# Mutating a minibinder against a pyridoxamine 5'-phosphate oxidase family protein

The target was a pyridoxamine 5'-phosphate oxidase family protein from a Chloroflexota bacterium.

Target sequence: MIDWTEELLTQIEAFSRVALSYPGIDGYPVVLPLPLAFDRDKRCFTLPIPHQRPVPASMEQVSLTLLRYDEQMKGERYLLLYGHMTETGKDWTFTPSHVVLRQWRRRA

Starting binder: MDEEELLKWIKRVTENSKEYLGPNTSVFIFIDTEEHEAEIIFETPDEIITLIFDYKTGEYFVLLKIR

Structure prediction before any mutation:
């Protein structure tokens, strides 16, 4: 479960863009960059997804990536949110259920 | 996953995503056979988006860097 501390909420709100990923109907992932639209009270994201995007095979295996700098510049840190999408009117809503802090470094 | 299946996977993911990222998107692909890991990098004028695929497990995750 996500511990929705004020620190986490503030970190999310500091970003302007996110990367959305979901399984496409052909069985292969789709990746979309989108503007950040986070509702801190509902703890969900509004996704203004383009009309002509690939149809998702599942709304339950969705991820949303936020960038987080490592202050020591040892590597890039990413806030990964896993959860599901629901379609509401013309927009989709992403509801996170799990958060992972990921450090990725370029291989030597 | 064997090499032929991996290359098909990379091709399909690239095709599915590049169309929606725009015509100015560069794609770079790196494969680490020791770790069974494929890295697909989409570079747009505004962002770098990296898909990391563990083709031993079939799991993937996405990284985003704002330029």
């Amino acid at each position: 479960m996500i511990d929705w501390t004020e620190e986490l909420l503030t970190q999310i709100e500091a970003f302007s863009r996110v990367a959305l990923s979901y399984p496409g109907i052909d069985g292969y992932p789709v990746v979309l960059p989108l503007p950040l639209a986070f509702d801190r009270d509902k703890r969900c994201f509004t996704l203004p997804i383009p009309h002509q995007r690939p149809v998702p095979a599942s709304m339950e295996q969705v991820s949303l990536t936020l960038l987080r700098y490592d202050e020591q510049m040892k590597g890039e840190r990413y806030l990964l949110l896993y959860g599901h999408m629901t379609e509401t009117g013309k927009d989709w809503t992403f509801t996170p259920s799990h958060v992972v802090l990921r450090q990725w470094r370029r291989r030597a | 996953m064997d090499e032929e299946e991996l290359l098909k996977w990379i091709k399909r993911v690239t095709e599915n995503s590049k169309e929606y990222l725009g015509p100015n998107t560069s794609v770079f692909i790196f494969i680490d056979t020791e770790e069974h890991e494929a890295e697909i990098i989409f570079e747009t004028p505004d962002e770098i988006i990296t898909l990391i695929f563990d083709y031993k497990t079939g799991e993937y995750f996405v990284l985003l860097k704002i330029r």

All structures and effects described here came from computational prediction, and real binding may differ.

## Y20R and Y60F

The first mutant replaced two binder tyrosines. Tyr20, in the first helix, lay against target Leu32, Arg53 and Pro54 and hydrogen-bonded to the Gln52 backbone. Tyr60, in the fourth strand, touched target Pro29 and hydrogen-bonded to Ser21.

The calculation disfavored the pair, and the mutant could not be placed reliably on the target. A positive charge near target Arg53 or the missing hydroxyl at binder position 60 might have been responsible.

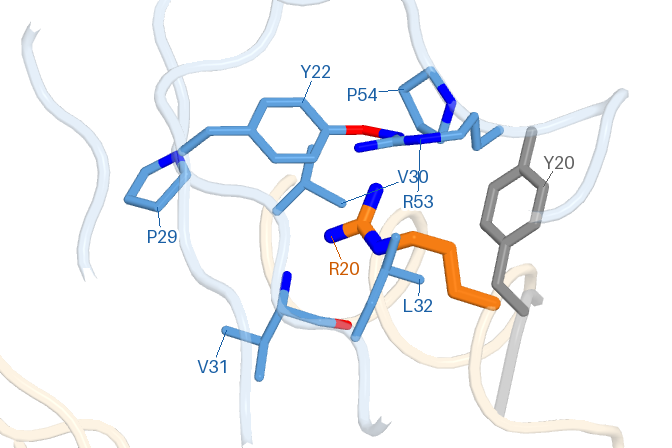
Y20R, laid onto the earlier design's pose near target Leu32, Arg53 and Pro54, with the old side chain gray, the new one orange and target residues blue. Dashes in these pictures mark polar contacts in a single prediction; a bond that most other predictions lack is treated as absent in the text.

## Y60Q

Binder Tyr60, the neighbor of target Ser21 and Pro29, was next changed alone, to glutamine.

Computed binding went down, again with no dependable binding arrangement. Glutamine can form hydrogen bonds but lacks an aromatic face to lay against proline, so the ring may have mattered here.

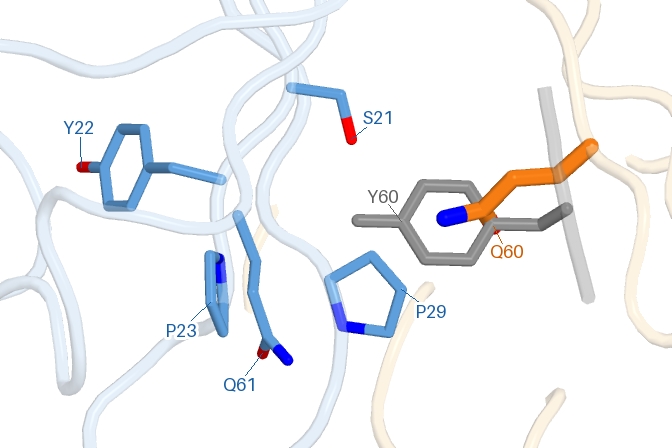
Y60Q beside target Ser21 and Pro29.

## I41T and I49L

Binder Ile41, in the second strand, only grazed target Arg106, while Ile49, in the third, rested on Pro33.

The calculation was essentially indifferent to this mutant, and the starting design remained the running best. Thr41 made no lasting contact, Leu49 still met target Pro33, and binder Phe61 gained contact with target Tyr78. Apparently one mutation gave up little and the other preserved the nonpolar packing.

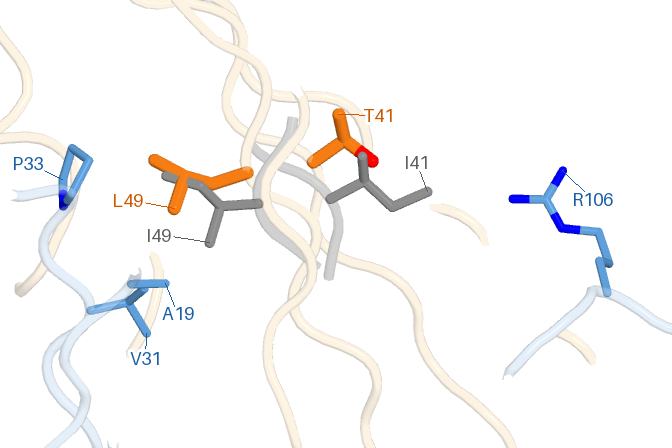
I49L and I41T with target Ala19, Val31, Pro33 and Arg106.

## L64Y

Binder Leu64, in the fourth strand, lay across target Arg17, Val18 and Ala19.

With tyrosine there, the design was expected to be a stronger binder and became the running best. Tyr64 kept those neighbors, reached target Pro33 and hydrogen-bonded to Arg17. Elsewhere, binder Glu35 formed a salt bridge with target Arg107, and binder Ile49 met target Val31. A broad ring with a polar tip probably suited a patch that combined small nonpolar residues with an arginine.

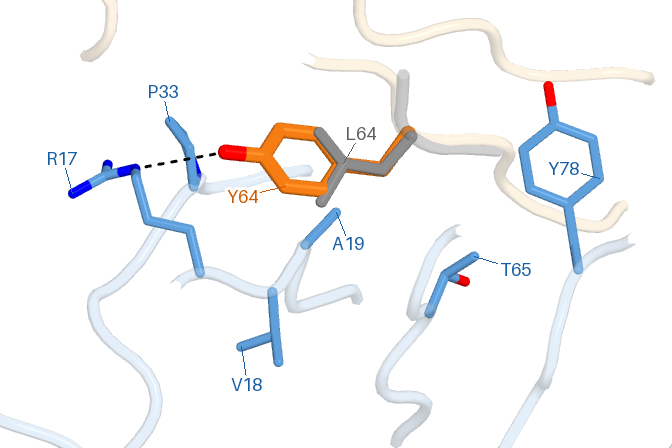
L64Y over target Arg17, Val18, Ala19 and Pro33.

## I52L

Binder Ile52, in the third strand, leaned on target Trp104 and was exchanged for its isomer, leucine.

Computed binding fell sharply. Leu52 still touched the tryptophan, but the salt bridges from binder Glu35 and Glu39 to target Arg107 and Arg106 disappeared. Isoleucine branches at the beta carbon, which suits a strand, whereas leucine branches farther out. That difference may have disturbed the neighboring charge pairs.

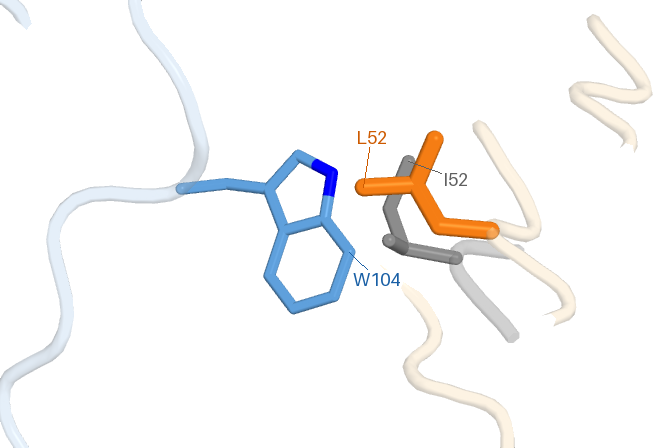
I52L against target Trp104.

## E47D and I52V

Both mutations shortened side chains in the binder's third strand. Glu47 formed a salt bridge with target Arg17 and touched Pro33, and Ile52 contacted Trp104.

The calculation favored this mutant, and both mutations were carried forward. Asp47 and Val52 kept the same partners, preserving the negative charge and the beta branch, respectively. Binder Tyr20 lost target Leu32, Glu35 lost its bridge to target Arg107, and Tyr60 lost its hydrogen bond to target Ser21. The contacts did not explain the gain.

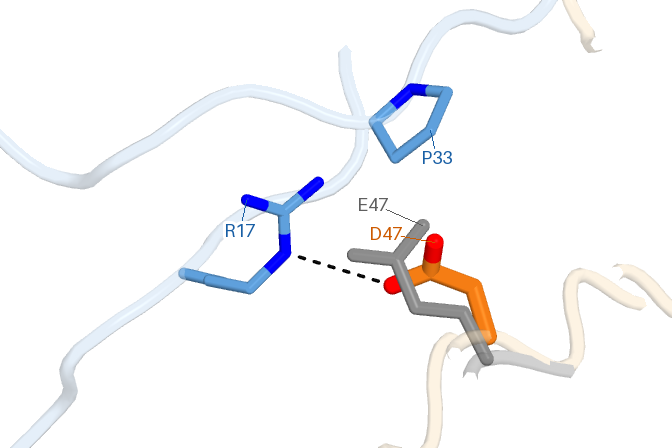
E47D beside target Arg17 and Pro33.

## D47V

Valine replaced binder Asp47, which paired with target Arg17 and touched Pro33.

The result was expected to be a much weaker binder. Val47 scarcely reached either residue. Binder Phe30 shifted from target Arg106 to Arg107, and binder Glu39 lost its bridge to Arg106. Since both glutamate and aspartate had paired with target Arg17, removing the negative charge was the likely cause.

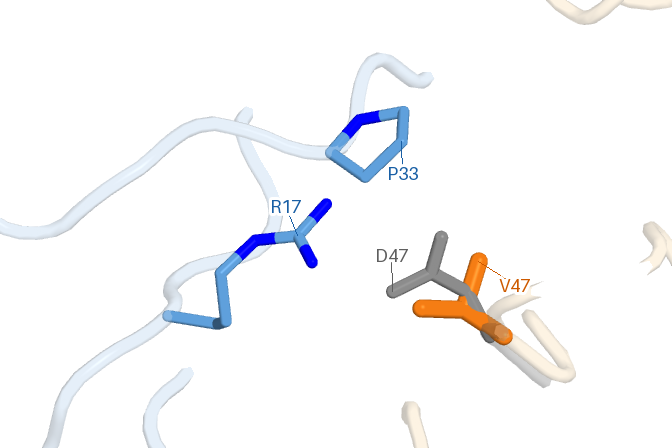
D47V near target Arg17 and Pro33.

## W9F and F30I

Binder Trp9, in the first helix, covered target Tyr28 and Pro29. Binder Phe30, in the first strand, lay against target Arg106.

Computed binding went up, making this the running best. Phe9 and Ile30 retained those contacts, and binder Lys8 now met target Tyr28. The smaller ring may have let the helix settle more comfortably, although the two mutations were not separated.

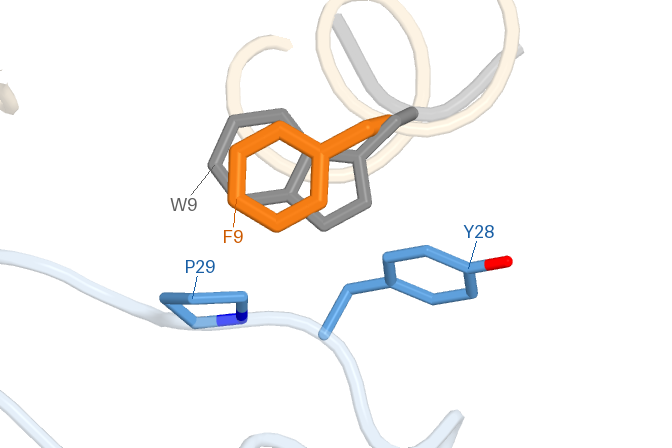
W9F against target Tyr28 and Pro29.

## Y20A and R67N

Binder Tyr20 now lay along the target loop of Gln52, Arg53 and Pro54. Arg67, at the binder's C terminus, had no lasting partner.

This mutant was favored by the calculation and became the running best. Ala20 touched target Leu32 and made a backbone hydrogen bond to Arg53, while Asn67 stayed free. Binder Glu19, Leu21 and Ile49 gained target Pro54, Leu32 and Ala19, respectively, though binder Ile66 left target Arg17. Removing the ring perhaps let the helix approach more closely, but shedding a positive charge might also have helped against this arginine-rich surface.

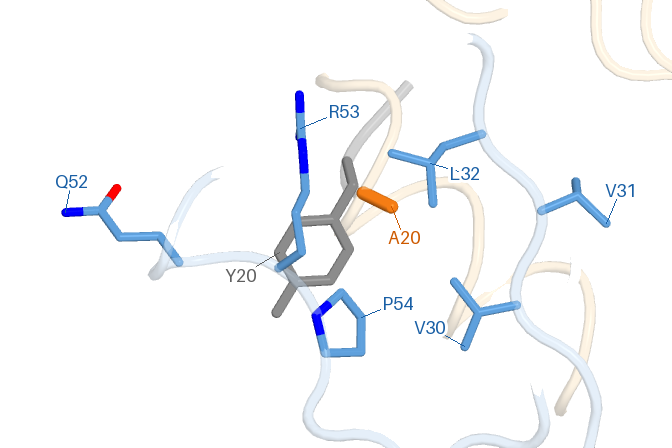
Y20A among target Leu32, Gln52, Arg53 and Pro54.

## S17L and L21E

These positions lay one turn apart on the binder's first helix. Ser17 hydrogen-bonded to the backbone of target Val31, and Leu21 covered Leu32 and Pro33.

Computed binding dropped steeply. Leu17 only brushed target Val31, and Glu21 kept just Pro33. Binder Glu35, Phe42 and Ile49 lost contact with target Arg107, Val31 and Ala19, respectively. Either mutation could have been costly, since one removed a hydroxyl that satisfied the target backbone and the other put a charge on a nonpolar patch.

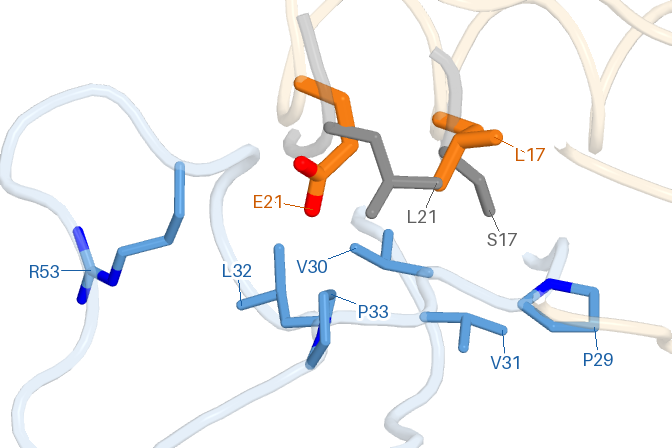
L21E and S17L along target Val31, Leu32 and Pro33.

## N16E and L51R

Binder Asn16, in the first helix, hydrogen-bonded to target Asp26 and the Tyr28 backbone and touched Val30. Binder Leu51, in the third strand, rested on target Pro29.

The calculation strongly disfavored the mutant and found no convincing placement for it. Glutamate cannot donate hydrogen bonds as asparagine does and might have repelled target Asp26. Arginine, for its part, would have brought charge into a nonpolar contact.

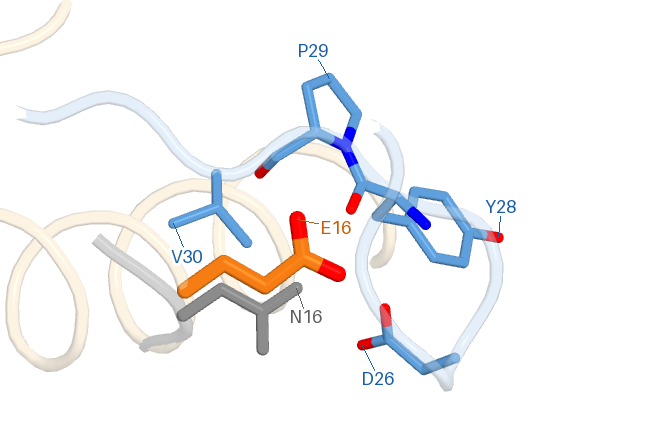
N16E, laid onto the earlier design's pose near target Asp26, Tyr28 and Val30.

## F61V

Binder Phe61, in the fourth strand, sat among target Leu80, Arg102 and Trp104.

Valine there gave a far weaker expected binder. It made only glancing contact with target Tyr78 and Trp104. Binder Ile30 lost its packing against target Arg106, and binder Glu39 lost its packing against Trp104 and Arg106. Valine was probably too short to fill the space the ring had occupied.

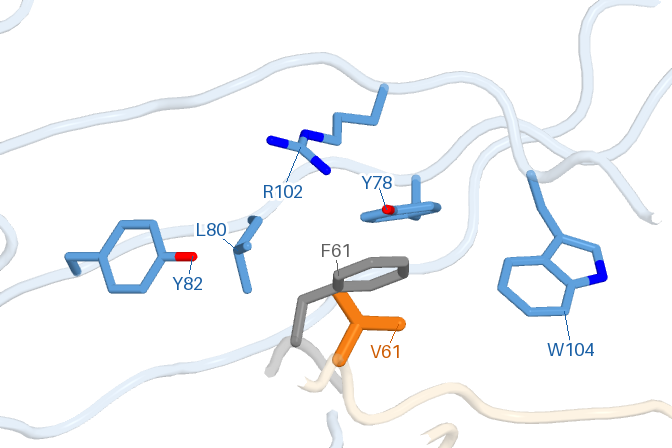
F61V with target Tyr78, Leu80, Arg102 and Trp104.

## E39N and L51A

Binder Glu39, in the second strand, lay against target Trp104 and Arg106 and formed a salt bridge with the latter. Binder Leu51 touched target Pro29.

Computed binding went down substantially. Asn39 merely grazed target Arg107, and Ala51 had no lasting contact. Binder Tyr60 regained its hydrogen bond to target Ser21, but binder Ile30 and Ile49 lost target Arg106 and Ala19. The missing charge pair, the missing nonpolar bulk or both could have accounted for the decline.

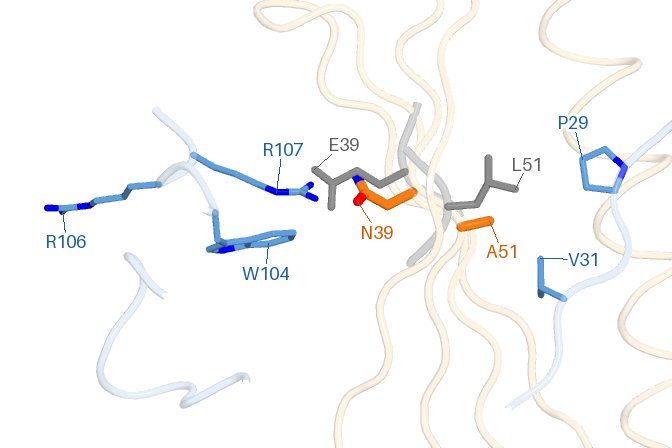
E39N and L51A with target Pro29, Trp104, Arg106 and Arg107.

## E37W and Y64W

Binder Glu37, in the second strand, just reached target Trp104. Binder Tyr64 lay over target Arg17, Val18 and Ala19 and hydrogen-bonded to Arg17.

The two tryptophans were disfavored by the calculation. Trp37 did settle against target Trp104, but Trp64 touched Arg17 and Leu67, giving up Val18, Ala19 and the hydrogen bond. Binder Glu39 and Ile49 also lost packing against target Arg106 and Ala19. The larger ring may have fitted position 64 poorly, though the charge removed at position 37 could also have counted.

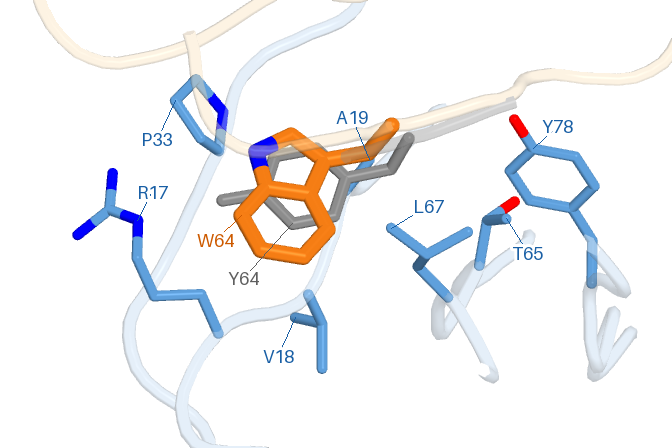
Y64W near target Arg17, Val18, Ala19 and Leu67.

## F61Y and Y64R

This mutant altered two rings on the binder's fourth strand: Phe61, against target Leu80, Arg102 and Trp104, and Tyr64, against target Arg17, Val18 and Ala19.

It was expected to be a considerably weaker binder. Tyr61 kept only target Leu80. Arg64 touched target Arg17 and Pro33 and hydrogen-bonded to the backbones of Val18 and Leu34. Binder Val62 and Ile66 gained contacts, while Ile30, Glu35 and Glu39 lost packing around target Trp104, Arg106 and Arg107. The added hydroxyl may have displaced ring 61, and the new arginine may have been repelled by target Arg17.

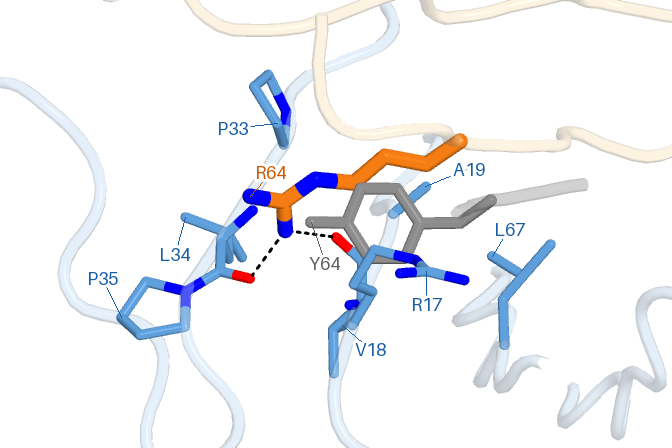
Y64R near target Arg17, Val18, Pro33 and Leu34.

## K8M and V52L

Binder Lys8, in the first helix, lay against target Tyr28, and binder Val52 against target Trp104.

A large fall in computed binding followed. Met8 hardly touched the tyrosine, and binder Tyr64 picked up target Pro33. Leu52 kept target Trp104, but binder Ile30, Glu35 and Glu39 lost packing against target Arg106 and Arg107. Leucine alone at position 52 had disturbed the same region, making it the likelier cause.

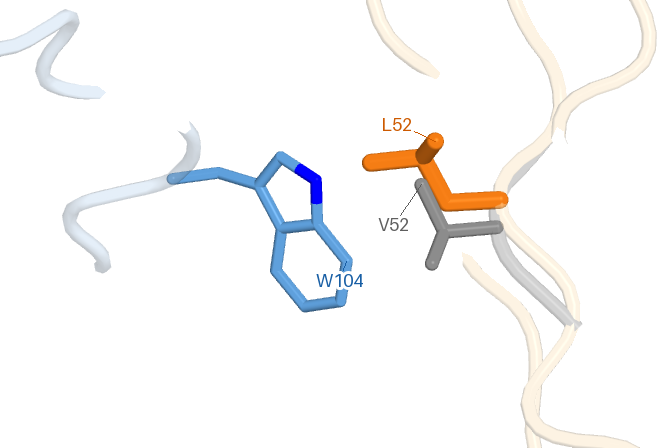
V52L against target Trp104.

## F9W and K65R

Binder Phe9, on target Tyr28 and Pro29, reverted to tryptophan. Binder Lys65, in the fourth strand and paired with target Glu76, became arginine.

The calculation disfavored the combination. Both new residues kept their partners, and binder Val13 gained target Tyr28. However, binder Lys8 lost Tyr28, Arg12 lost its salt bridge to target Asp26, and Glu19 lost target Pro54. These losses all lay along the binder's first helix, suggesting that the bulkier ring had shifted it.

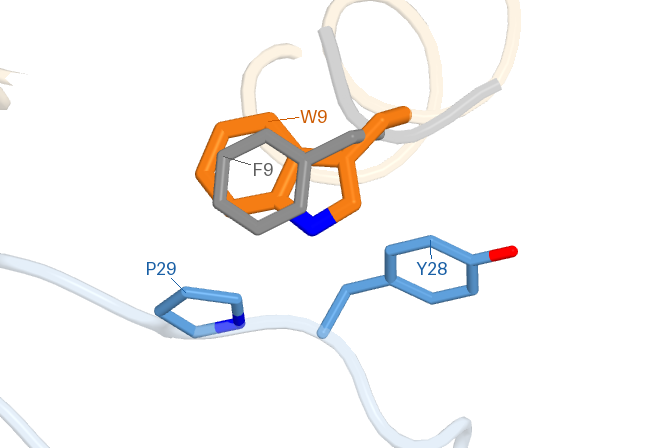
F9W against target Tyr28 and Pro29.

## L21M and K65R

Binder Leu21 covered target Leu32 and Pro33, and binder Lys65 formed its salt bridge with target Glu76.

Computed binding rose, and this mutant became the running best. Met21 retained both neighbors, Arg65 only skimmed target Leu67 and Glu76, and binder Phe61 lost target Leu80. Flexible methionine may have fitted the patch better, but the contacts offered no clear explanation. The tolerance of K65R here added to the suspicion that Trp9 had hurt the preceding mutant.

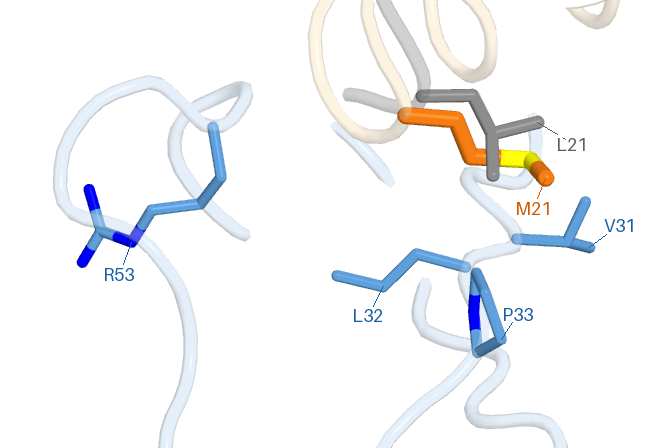
L21M beside target Leu32 and Pro33.

## The resulting design

That mutant was the best overall, with a confidently modelled interface and far stronger computed binding than the start. It carried W9F, Y20A, L21M, F30I, E47D, I52V, L64Y, K65R and R67N.

Final binder: MDEEELLKFIKRVTENSKEAMGPNTSVFIIIDTEEHEAEIIFETPDDIITLVFDYKTGEYFVLYRIN

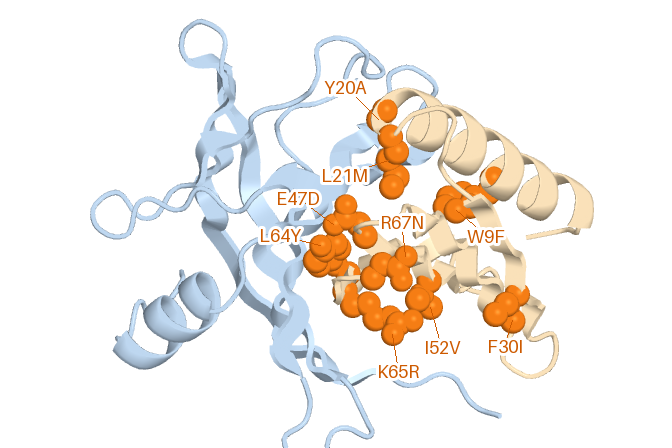
The final complex, with the target pale blue, the binder pale orange and side chains that differ from the start as orange spheres.

## What the predictions favored

Along the target strand from Tyr28 to Pro33, the predictions favored close nonpolar cover from binder Phe9, Ala20, Met21, Ile49, Leu51 and Tyr60. Binder Asn16 and Ser17 supplied hydrogen bonds to that strand's backbone. Mutants bringing charge to positions 16, 20, 21 or 51 fared poorly, although each carried a second mutation.

Around target Arg17, the calculation preferred an acidic residue at binder position 47 and tyrosine at 64. Around target Trp104, it preferred phenylalanine at binder position 61 and beta-branched valine or isoleucine at 52, with binder Glu39 paired to target Arg106.

The clearest changes to avoid, each tested alone, were leucine at binder position 52, valine at 47 or 61, and glutamine at 60. Mutants introducing tryptophan were also disfavored, so the predictions pointed toward matching each patch in shape and charge rather than simply adding bulk.